# A minibinder for a pentatricopeptide repeat protein

The binder covers a mostly helical surface of a pentatricopeptide repeat-containing protein from flowering plants, where nonpolar side chains lie among charged ones. All structures and binding outcomes here are computed, and none is measured.

Target: MDRSGINADVAVYNALISAFCKVNKFQNVYRVISEMKSKGVTPNARTCNIILNSLIGCEETDEAFRVFRSMISICEPDTDTYTMMIKMFCERGELKMALKVWKFMKRKQFVPSMHTMSVLVNGLCHKADVSKACEIMEEMIEKGIRPPRETFGKLRQLLMKEGRKDVLEFLQEKMNLLVKEPWCD

Starting binder, 66 residues: SPEERLRRMTYKMVDVVLDFLSDPEEIREQHRALARILKEDAGGAFDPAAFERIFWEAYRELKAQR

Predicted starting complex, target first:
């Protein structure tokens, strides 16, 4: 370690944590976290995201949620943190939990990205929760975020299948109020 | 210089590795994993031969001090 900088220490520890994650040695990951803290080096959002991404990739999703809860008070989560957790719960079919994380993210004053909102809408559409998907889609449009074509297309197909052209026209009208970009259905 | 920065970083990495690994096979595994991560992060700027040389130099030097 360069003896002058705490930030250099965080980068070294993050690389070591990533290396242990790559070989599925998560007990060593937790040991490195413990040593990191004992040496006065605070884990950051990247520390958390490395661990969560690896656990989710290994399908250790219960452990990923445990780590998320335990690390949220230690490191400041970023938008990628919340998006990973929302995506994880959507892929598990646990939409109630995905929506809880979404609401928590908003309560913490994070501005959801187009990617985060699209992940949630795609998950809601996959489970045919048309009502909630429209709520999130409307929020995206109201915030000035133009929905991705594939995400809007999935919702359009569901609305047409359910005979809800009225809702589709409503959403398209709201999109027409956005800054003019050629994003037409 | 790029090599001086790599050297300083690598010595810090090995110092931490030696704090809780002593099995040479586990340390070799960590070297390989760290090399992959550094290559992914830096792309074409990463010199794996230099990292390997410095890693094992640091290993021998820092282990002898312990």
């Amino acid at each position: 370690m360069d003896r002058s900088g705490i930030n250099a220490d965080v980068a070294v520890y993050n690389a070591l944590i990533s290396a242990f994650c790559k070989v599925n040695k998560f007990q060593n990951v937790y040991r490195v976290i413990s040593e990191m803290k004992s040496k006065g080096v605070t884990p950051n959002a990247r520390t958390c995201n490395i661990i969560l991404n690896s656990l989710i990739g290994c399908e250790e999703t219960d452990e990923a949620f445990r780590v998320f809860r335990s690390m949220i008070s230690i490191c400041e989560p970023d938008t990628d943190t919340y998006t990973m957790m929302i995506k994880m719960f959507c892929e598990r079919g646990e939409l109630k939990m995905a929506l809880k994380v979404w609401k928590f993210m908003k309560r913490k004053q994070f501005v959801p990205s187009m990617h985060t909102m699209s992940v949630l809408v795609n998950g809601l559409c996959h489970k045919a929760d048309v009502s909630k998907a429209c709520e999130i889609m409307e929020e995206m449009i109201e915030k000035g975020i133009r929905p991705p074509r594939e995400t809007f297309g999935k919702l359009r197909q569901l609305l047409m299948k359910e005979g809800r052209k009225d809702v589709l026209e409503f959403l398209q009208e709201k999109m027409n109020l956005l800054v003019k970009e050629p994003w037409c259905d | 210089s790029p090599e001086e920065r790599l050297r300083r970083m690598t010595y810090k990495m090995v110092d931490v590795v030696l704090d809780f690994l002593s099995d040479p096979e586990e340390i070799r595994e960590q070297h390989r994993a760290l090399a992959r991560i550094l290559k992914e992060d830096a792309g074409g700027a990463f010199d794996p031969a230099a990292f390997e040389r410095i890693f094992w130099e640091a290993y021998r030097e820092l282990k002898a001090q312990r």

Each trial edits the binder and is compared with the working design, the best so far.

## Along binder helix 2

Q: Does I37Y qualify as an improvement?

A: It does; predicted binding goes up, and Y37 stays. The isoleucine rests against target S18, A19 and K22. Tyrosine lies against A15 and S18 and hydrogen-bonds to target R46, so it probably helps by pairing a broad ring with a polar tip.

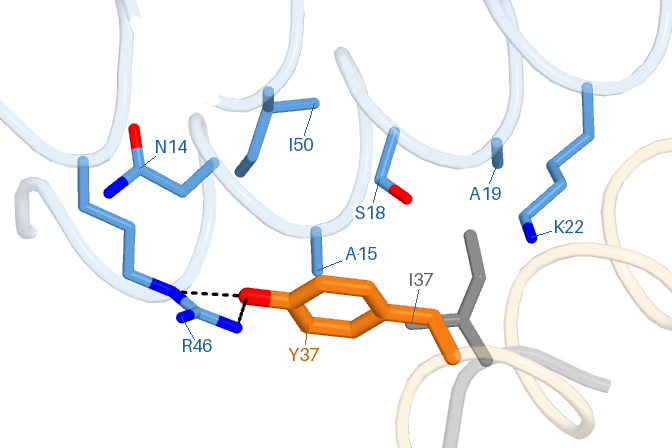
I37Y near target A15, S18 and R46, with the old side chain gray, the new one orange and target residues blue. These views use one predicted model apiece and draw its polar contacts as dashes; some don't hold up in repeat predictions, and the text doesn't count them.

Q: How does E40P rate?

A: Harmful, most likely, as predicted binding falls. E40 only grazes target K22, yet the variant cannot be placed reliably. Proline may disrupt helix 2 beside the binder's D41, which starts out salt-bridged to target R46.

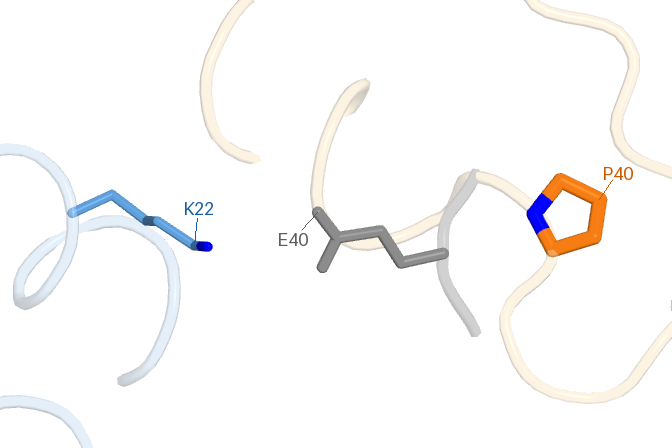
E40P laid onto the earlier pose, near target K22.

Q: Tighter or looser after Y37E?

A: Much looser, by prediction, with no dependable pose. Glutamate might seem a partner for target R46, but it probably cannot replace the ring against A15 and S18.

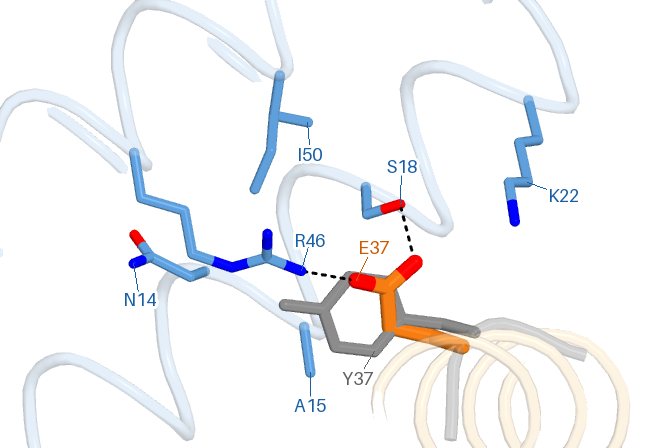
Y37E near target A15, S18 and R46.

Q: Do E26N and Y37I together earn a place?

A: They don't; predicted binding goes down and the pose becomes uncertain. The pair gives up a salt bridge to target K25 and the hydrogen bond to R46. Undoing the tyrosine plausibly hurts, but the effect of E26N is not isolated.

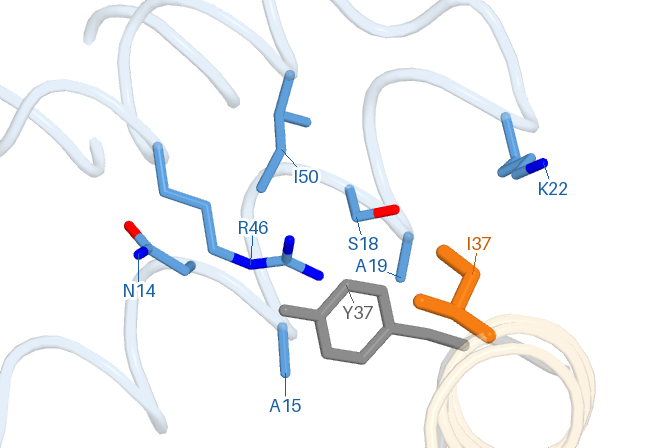
Y37I laid onto the earlier pose, near target S18, A19 and R46.

Q: What is the verdict on A33D?

A: Very harmful in the model, which finds no trustworthy arrangement. A33 sits against target A19. Aspartate probably forces a charge onto that nonpolar spot, away from the water it needs.

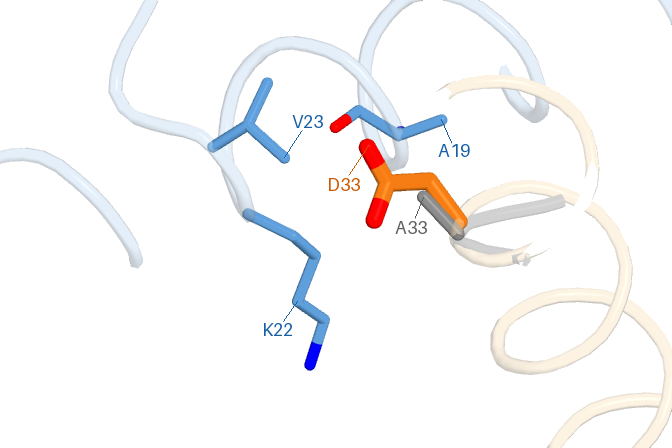
A33D laid onto the earlier pose, near target A19, K22 and V23.

## Both helices across the target's central stretch

Q: Does V16I tighten or loosen binding?

A: It is predicted to tighten it, and I16 is carried forward. In the working design, this helix 1 valine touches target L16. Isoleucine also reaches Y13, and the added nonpolar contact may account for the gain.

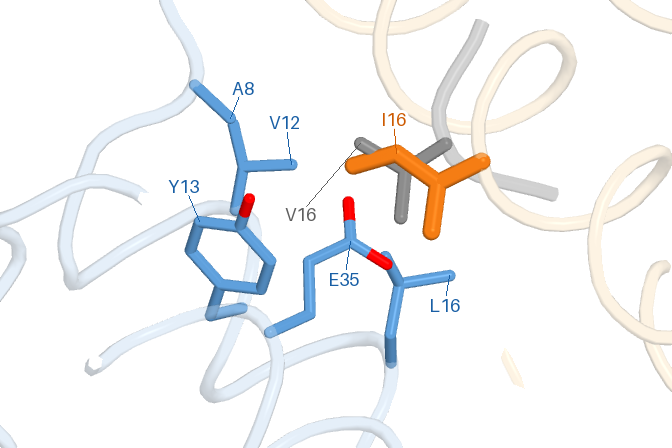
V16I near target Y13 and L16.

Q: Are Q30A and A33I worth keeping together?

A: No; computed binding drops. Q30 lies against target A19 and F20, whereas alanine only brushes A19. I33 touches A19 and adds K22, and the pose shifts. Lost contact at 30 or crowding at 33 could be responsible.

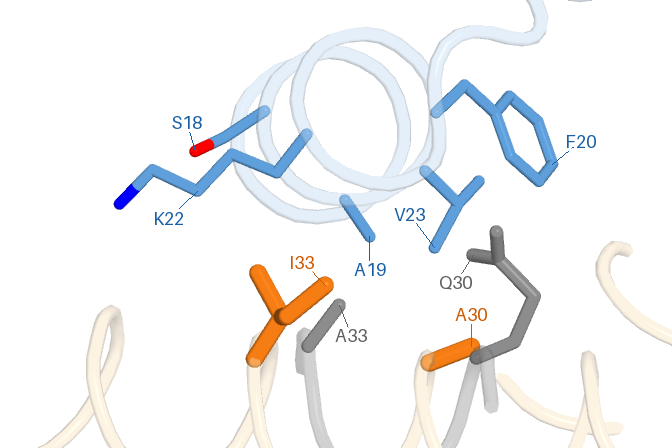
Q30A and A33I near target A19, F20 and K22.

Q: How do I16T and Y37I rate as a pair?

A: Very harmful, by prediction, and no pose is credible. Threonine brings a hydroxyl to where I16 meets target Y13 and L16, while isoleucine at 37 cannot hydrogen-bond to R46. The blame cannot be divided between them.

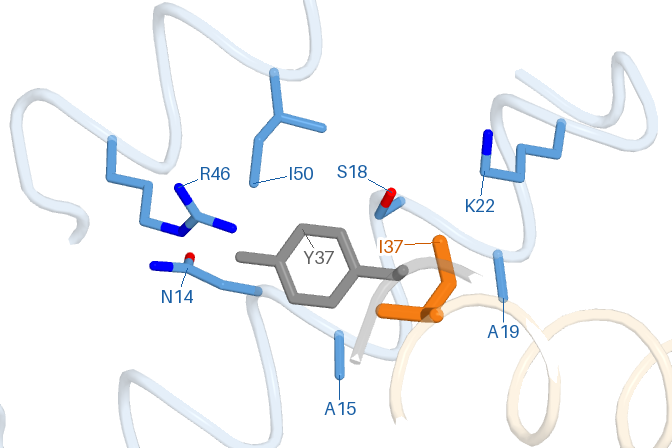
Y37I near target A15, S18 and R46.

Q: Tighter or looser with Y37D?

A: Far looser in the model, which cannot settle on a placement. Like glutamate, aspartate lacks the ring that covers target A15 and S18. Opposite charge to R46 is apparently not enough.

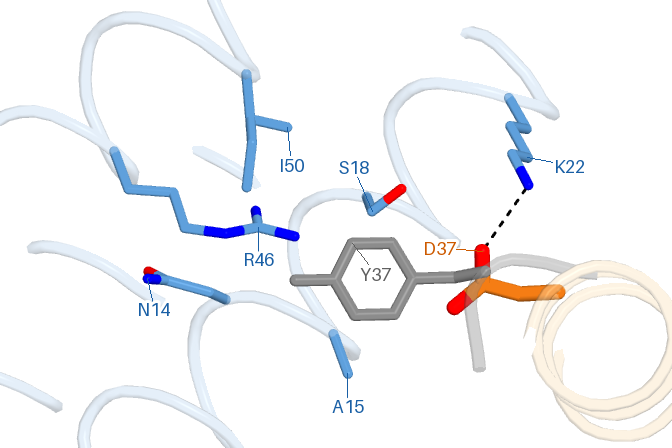
Y37D near target A15, S18 and R46.

## Helix 1, the loop and the near end of helix 2

Q: Does F20L make the cut?

A: It does; predicted binding rises, and L20 joins the working design. The binder's phenylalanine touches target F20, N28, R31 and V32. Leucine keeps only F20 and R31, while binder M9 gains contact with target V12. A smaller side chain may let helix 1 settle better.

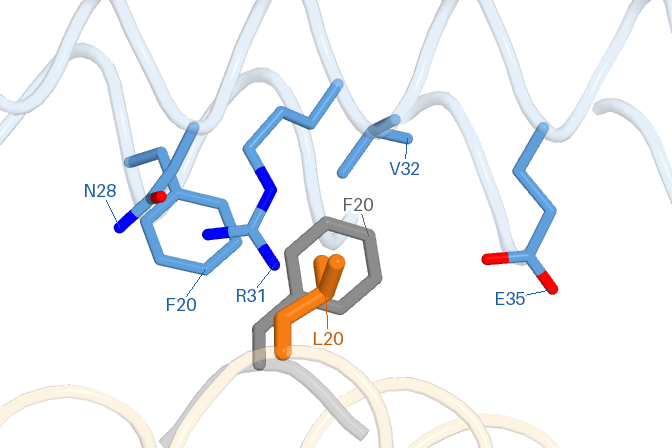
F20L near target F20, N28, R31 and V32.

Q: How should M13S be judged?

A: As very harmful to predicted binding, leaving the pose unresolved. Binder M13 lies across target V12 and L16. Serine is short and polar, and probably leaves that greasy surface uncovered.

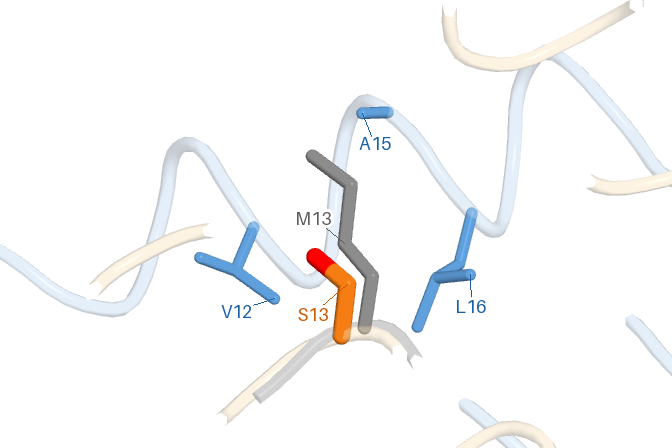
M13S near target V12 and L16.

Q: Is binding tighter or looser after L21Q?

A: Neither, really, in the prediction, so L21 remains. Both side chains touch target F20 from the binder's loop, suggesting that this position tolerates a polar tip.

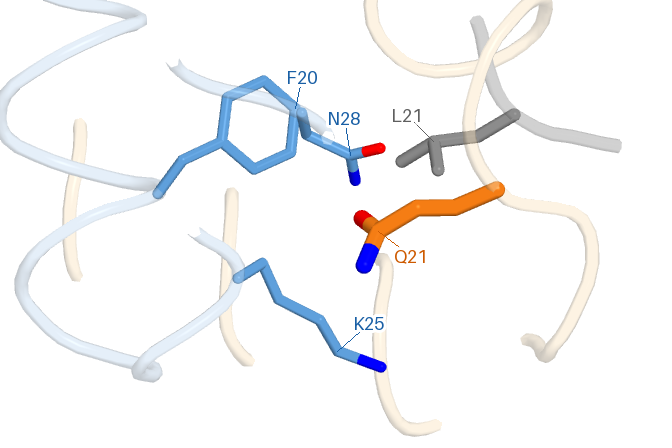
L21Q near target F20, K25 and N28.

Q: Do L20A and Q30I together count as a gain?

A: They do; predicted binding improves, and both are kept. Alanine only skims target F20, N28 and R31, giving up leucine's closer contact. I30 retains glutamine's contacts with A19 and F20 and adds V23, while binder L21 and E26 now rest against target K25. Better nonpolar coverage is a plausible reason, but neither edit is tested alone.

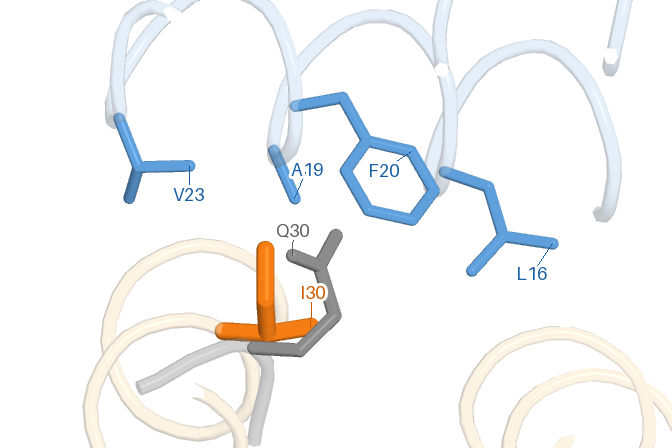
Q30I near target A19, F20 and V23.

Q: What rating does A33K get?

A: Neutral, most likely; predicted binding holds and A33 stays. Lysine keeps target A19 and adds K22 and V23, and binder R36 no longer sits near the like-charged K22. Unlike aspartate, lysine has a long nonpolar stem that may carry its charge clear of A19.

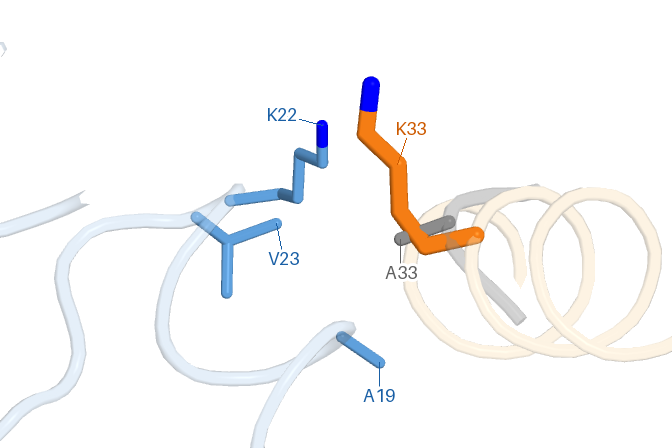
A33K near target A19, K22 and V23.

Q: Tighter or looser following I16A?

A: About the same, by prediction, and I16 is retained. Alanine still touches target L16 but loses Y13, and binder L34 loses target L16. The contacts don't explain why this costs so little when V16I helps in an earlier design.

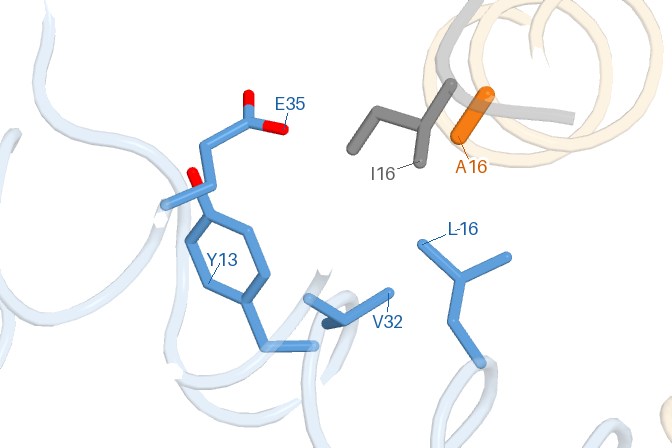
I16A near target Y13 and L16.

## The whole interface

The best design carries V16I, F20A (by way of leucine), Q30I and I37Y. It is predicted to bind far better than the start, with a confidently modelled interface.

Final binder: SPEERLRRMTYKMVDIVLDALSDPEEIREIHRALARYLKEDAGGAFDPAAFERIFWEAYRELKAQR

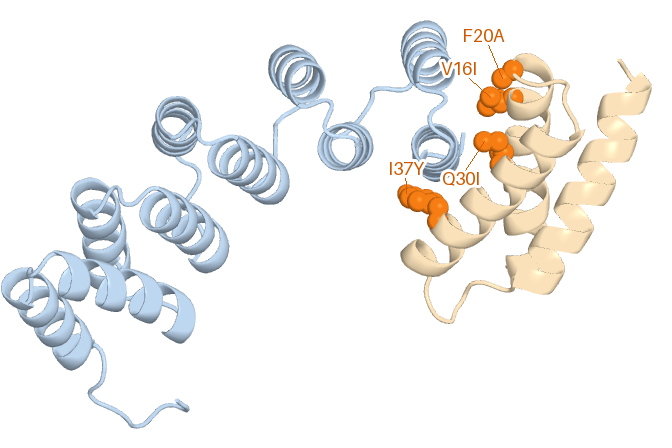
The final complex, with the target pale blue, the binder pale orange and side chains that differ from the start as orange spheres.

The predictions favor nonpolar cover across the middle of this surface: binder M13 over target V12 and L16, I30 against A19, F20 and V23, and the unedited L34 against A15, L16 and A19. At binder position 37 they favor tyrosine, whose ring meets target N14, A15, S18 and I50 and whose hydroxyl can bond to R46. Salt bridges flank this core, from binder K12, E26 and D41 to target D9, K25 and R46 respectively, though none is tested in isolation.

Other binder positions appear more flexible. Position 16 accepts isoleucine or alanine, 21 leucine or glutamine, and 33 alanine or lysine, while 20 does better with less bulk than phenylalanine. The predictions argue against acidic residues at 33 or 37, serine at 13 and proline at 40.